# Nanobody mutations against a Chloroflexota universal stress protein

Target, a universal stress protein from Chloroflexota: MYRHIMVPLDGSKLAECVLPHAAVLAKVAEKITFTRVTTPFRLYEGIETRIHDEMRRKLESDESEAARRYLDDIMARQNYYSIPVHSVVLFGKVTEQLVDFAEKNGVDLIVMATHGRSGVSRFAWGSVADRLLRTSRVPVLMVRSEGCSV

Starting nanobody, numbered sequentially: QVQLQESGGGLVQAGGSLRLSCAASGHTFRIGYMGWFRQAPGKEREFVGAINFLTDKTSYADSVKDRFTISRDNAKNTVYLEMNNLKPEDTAVYYCAASLRVDIPLRSPDTVDYWGQGTQVTVSS

Here is the predicted structure of the unmutated complex.
Amino acid sequence: MYRHIMVPLDGSKLAECVLPHAAVLAKVAEKITFTRVTTPFRLYEGIETRIHDEMRRKLESDESEAARRYLDDIMARQNYYSIPVHSVVLFGKVTEQLVDFAEKNGVDLIVMATHGRSGVSRFAWGSVADRLLRTSRVPVLMVRSEGCSV
Amino acid sequence: QVQLQESGGGLVQAGGSLRLSCAASGHTFRIGYMGWFRQAPGKEREFVGAINFLTDKTSYADSVKDRFTISRDNAKNTVYLEMNNLKPEDTAVYYCAASLRVDIPLRSPDTVDYWGQGTQVTVSS
């Protein structure tokens, strides 16, 4: 029995291949949290900071709101759970935010797909998972997204 | 859909104590916050306090800090508001509130997804 399962998503259909597996694992967990990490925009250095700060804040706000809508849509399509289910938008560097969330919230299993947003690299989430394994004691369950039709 | 039912309101003397309960039913598995707002006659509904269902962290309005305590019973999906050292200005209709997003603080009426019907608390001098 897991106390808290974390399921990182990145907005891509490839990462969503984890969802059927998360639904089964929810039956042996006390709670589950879906996460979406948004990252800071890096604007060109040397351009007028006031205008770029307003643009950057707007872009980051829009991305955060889109991430919230994405998780709401994911949650609306899930089957009924008999346990608490949460969704959280995090902001920052992906691995750092996932490690911080896991440590602060007593996560004892992370379930994530092998591929994510980039789609170009088979190890987009794999490099995150490798970093998590090196910096955390939390078990990571990797779900192969290749051949998944979502 | 989530339904919220308050109980425990009533008349109490200044300096006294009262405990409100809010039971949640329906699709409660997605609740991110529960908390309390209050509305005195002729005033807007104001935040009292809330508890985050992921972290169990509580927050309170400054006017009730150190006098009011929020707790919950996870098994019963019930949140309590323990009110101590009550003052006449605490007289209001107290509303239970719930929201679905655990990463958006329950702080203003705009963030509330579900309201209870309210329970009257009257503090006499």

All structures and binding outcomes here are computed predictions, and none was measured experimentally.

## The CDR loops along the target's strands and helix

Step 1 introduced F29M and V102K into the starting nanobody, the first template. F29 lay against target V85, hydrogen-bonded backbone to backbone, and V102 rested on target H86. The variant was expected to be a far weaker binder. It could not be placed reliably on the target, leaving the cause unresolved.

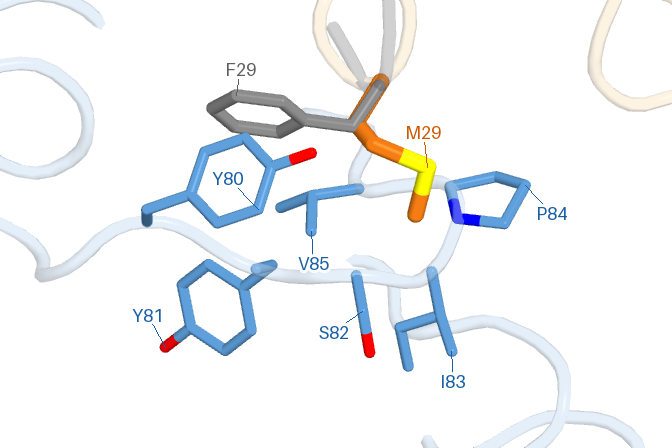
F29M near target Y80–V85, overlaid on the template's pose, with the old side chain gray, the new orange and target residues blue. Only one of the repeated predictions is pictured each time, with dashes for its possible hydrogen bonds; the discussion ignores those that don't recur across predictions.

Step 2 combined R30S and L54F. R30 contacted target M75, while L54 sat against target H86 and F101, its backbone hydrogen-bonded to target K31. A much weaker binder was predicted, with no dependable placement. Serine may have removed useful contact, or phenylalanine may have crowded its site.

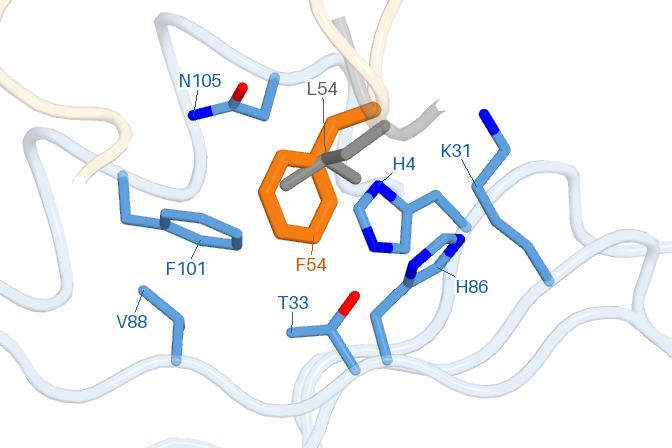
L54F near target K31, H86 and F101.

Step 3 made G32V and R101P. G32 grazed target H86, and binder R101 lay along target R68, despite their like charges, and formed a salt bridge with target D72. This variant was expected to bind far more weakly and had no trustworthy orientation. Proline cannot form that bridge, and both mutations could have strained their loops.

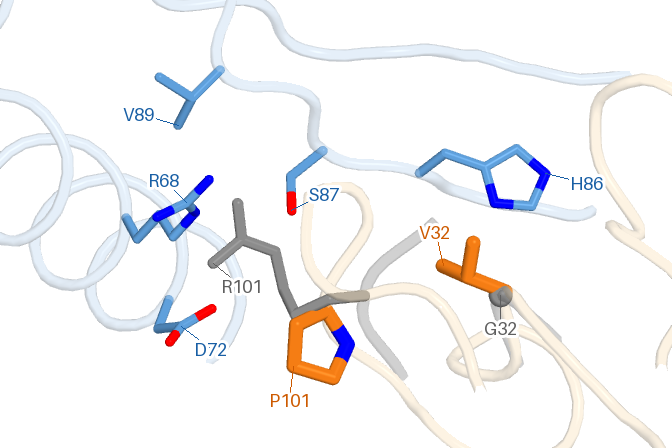
R101P and G32V on the template's pose, near target R68, D72 and H86.

In step 4, R101Y and I104G replaced two residues that leaned on target R68. The expectation was a much weaker binder, and the complex was uncertain. Glycine at 104 may have left R68 uncovered and loosened CDR3, although the mutations were not separated.

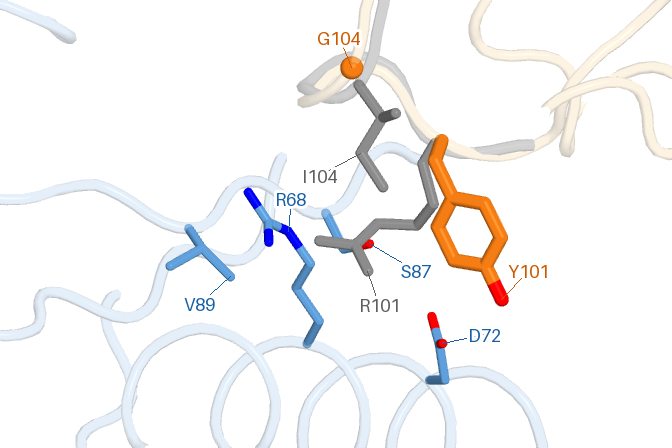
R101Y and I104G on the template's pose, near target R68 and D72.

Step 5 paired F29Y with R30S, changing the residues on target V85 and M75. Predicted binding was far weaker, with no credible docking. R30S had now appeared in two such variants, but never alone.

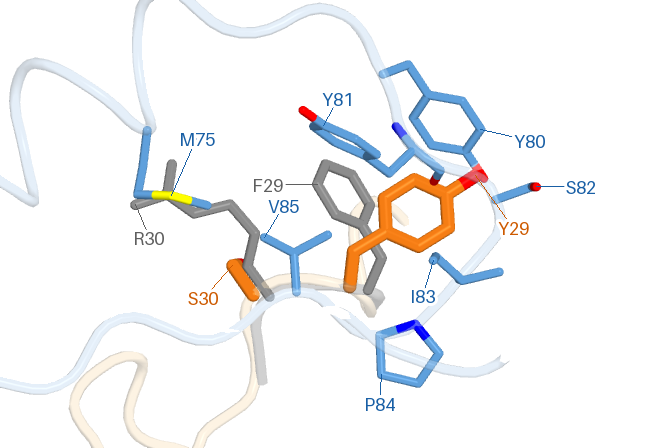
F29Y and R30S on the template's pose, near target M75 and Y80–V85.

Step 6 returned to the residues on target R68 with R101Y and I104Y. A far weaker binder was again expected, its position unclear. Either the shared R101Y was unfavorable in this template, or position 104 suited neither glycine nor a large ring.

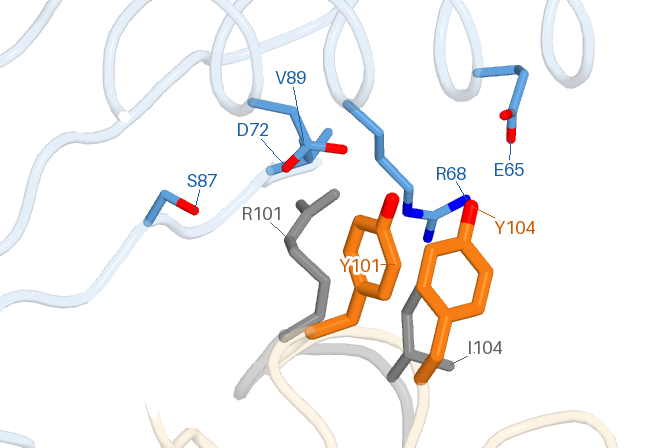
R101Y and I104Y on the template's pose, near target E65, R68 and D72.

## CDR1 and the target's V85 strand

Step 7 applied F29W and R101E to the residues contacting target V85 and target R68 and D72, respectively. The result was expected to be a weaker binder, and it sat in a shifted position. W29 hydrogen-bonded to target D72 and the S87 backbone and lay against D72, M75 and H86, while E101 only brushed R68. Binder R30 left M75 for a salt bridge with D72, close to the like charge of R68, and the F53 backbone bonded to H86. Binder V102 and D103 lost their packing on H86 and V88, which the new contacts apparently did not offset.

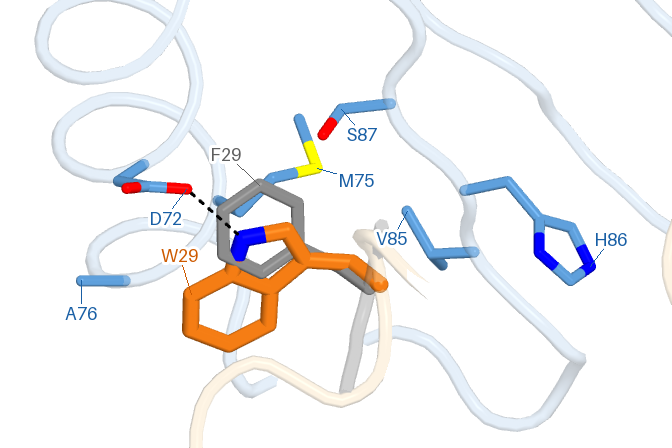
F29W near target D72, M75 and V85–S87, with the old binder overlaid on the new pose.

Step 8 comprised F29I and I31E, at residues that lay on target V85 and skimmed target H86, respectively. A much weaker binder was predicted, without a reliable arrangement. Placing a charge in a hydrophobic position may have been costly.

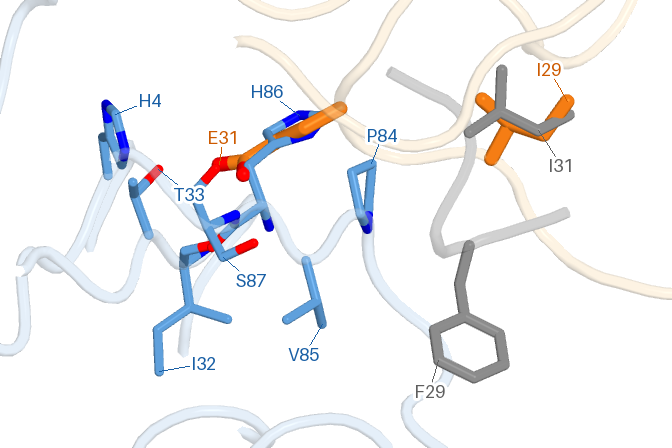
F29I and I31E on the template's pose, near target P84–S87.

Step 9 brought F29N and R30L to the positions touching target V85 and M75. The variant was expected to be a stronger binder and became the template. N29 kept the backbone bond to V85 and added a hydrogen bond to the target Y81 backbone, while L30 lightly touched M75 and V85. The amide plausibly anchored CDR1 to this target loop, though leucine may also have contributed.

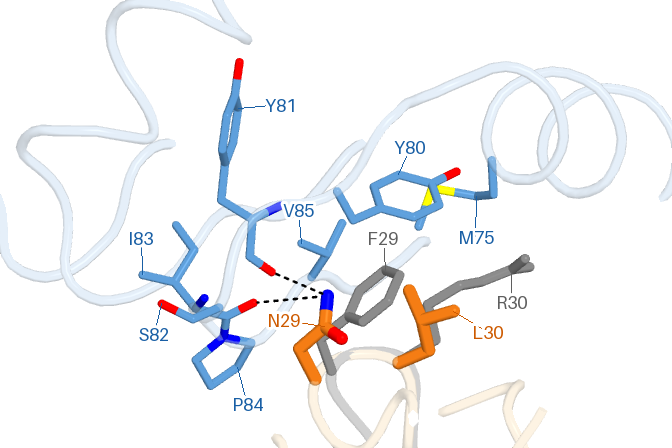
F29N and R30L near target M75 and Y80–V85.

## CDR2 and the contacts around target H86 and R68

Step 10 made F53L and I104T. F53 had marginal contact with target H86, and I104 rested on target R68. The prediction was for a weaker binder. L53 still grazed H86, T104 retained little contact with R68, and binder L54 gained packing on target K31. A polar side chain may suit position 104 less well than a hydrophobic one.

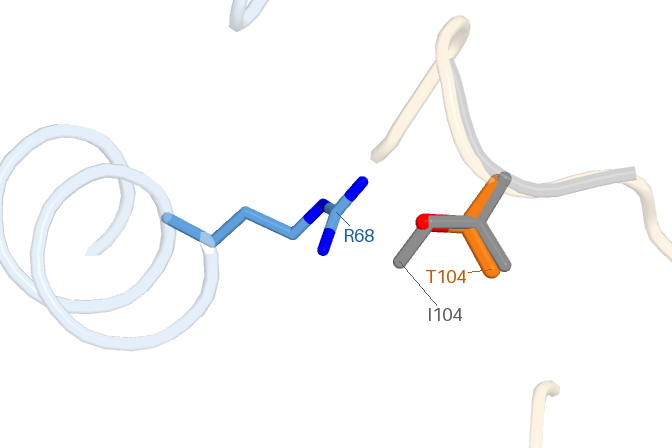
I104T beside target R68.

Step 11 combined N29S and I104Y, altering the residue bonded to target Y81 and V85 and the one on target R68. It was expected to yield a far weaker binder, and no placement was convincing. Serine may have been too short to reach Y81, or tyrosine too bulky at 104, as was possible in step 6.

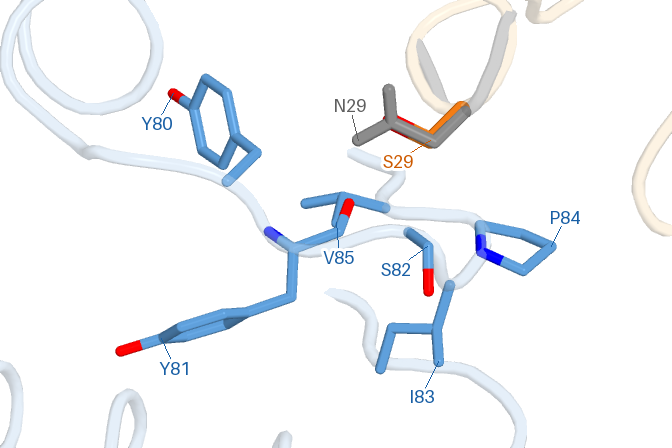
N29S on the template's pose, near target Y80–V85.

In step 12, F53Y and I104V revisited the positions at target H86 and R68. An essentially equivalent binder was expected, and the template was retained. Y53 brushed H86, V104 made no lasting target contact, and binder D103 formed a salt bridge with R68. That bridge may have compensated for the lost packing.

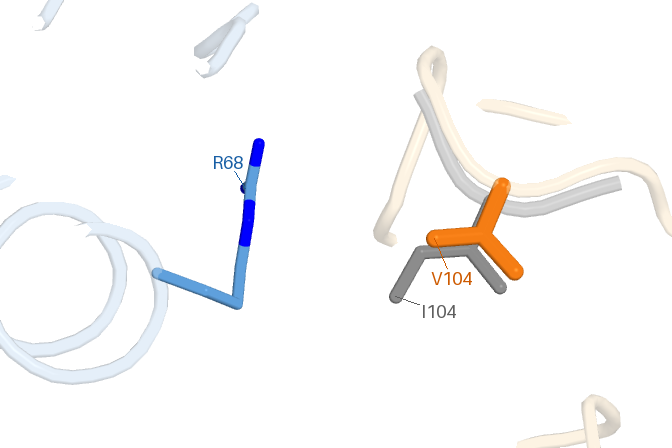
I104V beside target R68.

Step 13 introduced T55L and V102D, where T55 grazed target N105 and V102 lay on target H86. Much weaker binding was expected, with no well-defined complex. As with lysine in step 1, a charge at 102 may have been unfavorable, though neither was tested alone.

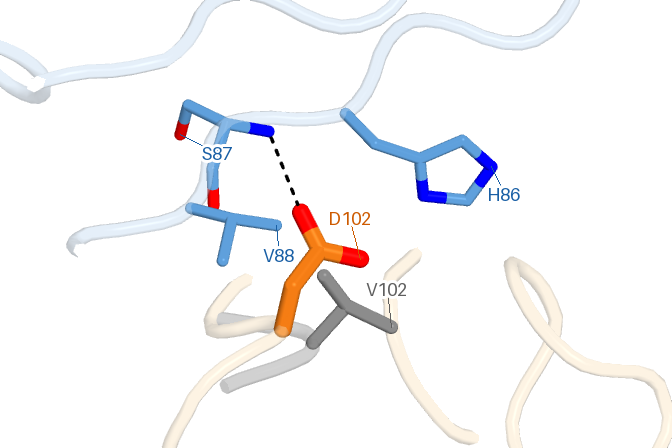
V102D near target H86, S87 and V88.

## The CDR3 and CDR1 loops and their flanks

Step 14 made T111G and D113S, at CDR3 residues with no persistent target contact. This variant was expected to be a stronger binder and became the template. Neither new residue engaged the target steadily, so the contacts did not explain the gain.

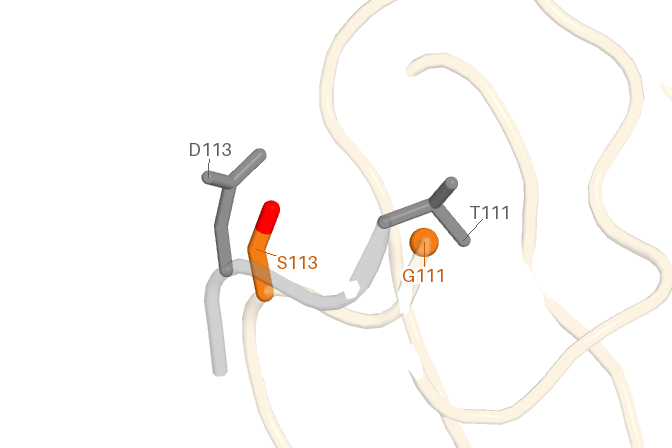
T111G and D113S, with no target residue close enough to be drawn.

Step 15 paired Y33S with R101Y. Binder Y33 had no stable target contact, while R101 bridged to target D72, lay along target R68 and by now also hydrogen-bonded to its backbone. A stronger binder was predicted, and both mutations were carried forward. S33 likewise made no stable contact. Y101 packed against R68 and D72 and hydrogen-bonded to D72, and binder D103 gained a salt bridge with R68. Removing a positive charge beside R68 probably helped. The contrast with steps 4 and 6 could reflect the retained I104, Y33S or the newer template.

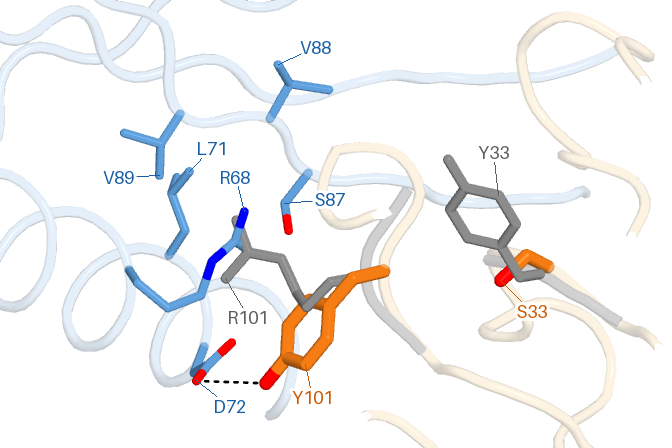
R101Y and Y33S, with target R68, D72 and S87–V89.

Step 16 applied N29L and L30R. N29 bonded to the backbones of target Y81 and V85, and L30 now rested on target N79. The variant was expected to be a weaker binder. L29 kept the V85 bond and packed along target S82, I83 and P84, while R30 lay on target M75 and bonded to its backbone. Loss of the Y81 bond may have outweighed these contacts.

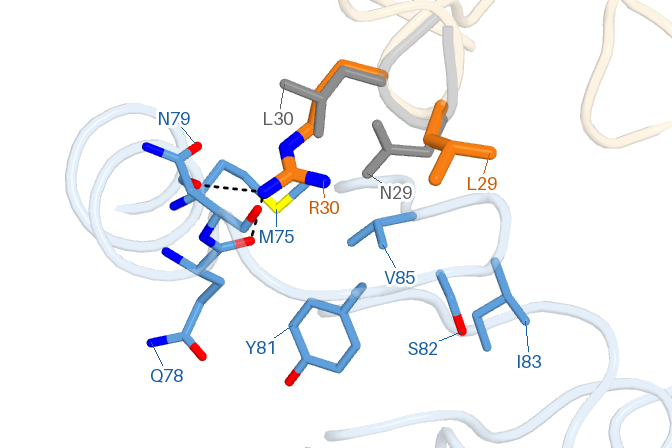
N29L and L30R near target M75, N79, Y81 and V85.

## The interface as a whole

The best design came from step 15 and carried F29N, R30L, Y33S, R101Y, T111G and D113S. It was expected to be a far stronger binder than the starting nanobody, with a confidently modelled interface.

Final nanobody: QVQLQESGGGLVQAGGSLRLSCAASGHTNLIGSMGWFRQAPGKEREFVGAINFLTDKTSYADSVKDRFTISRDNAKNTVYLEMNNLKPEDTAVYYCAASLYVDIPLRSPDGVSYWGQGTQVTVSS

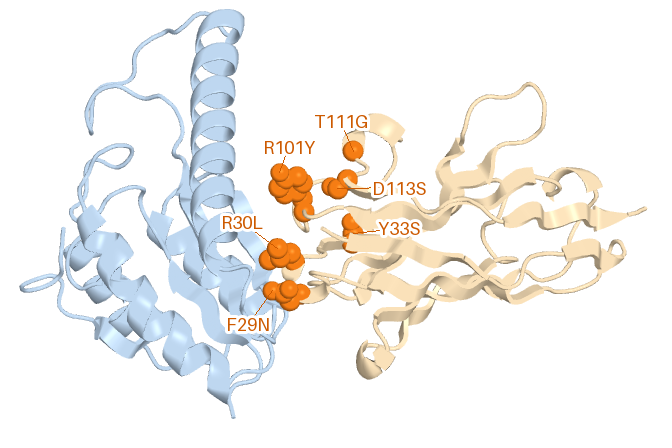
The final complex, with the target pale blue, the binder pale orange and side chains differing from the start as orange spheres.

Although mutations were only tested in pairs, the predictions favored a consistent set of binder residues. In CDR1, these were asparagine at 29, bonding to the backbones of target Y81 and V85, and leucine at 30, against target N79. In CDR2, leucine at 54 covered target H86, F101 and N105 and bonded through its backbone to target K31. In CDR3, tyrosine at 101 engaged target R68 and D72, a small hydrophobe at 102 lay on target H86, and aspartate at 103 paired with target R68 while contacting V88 and the V89 backbone. Isoleucine or valine suited 104, and small residues at 33, 111 and 113 accompanied predicted gains.

The predictions argued against replacing N29 with serine or leucine, and against serine at 30, a larger ring at 54, proline or glutamate at 101, a charge at 102, and glycine, threonine or tyrosine at 104.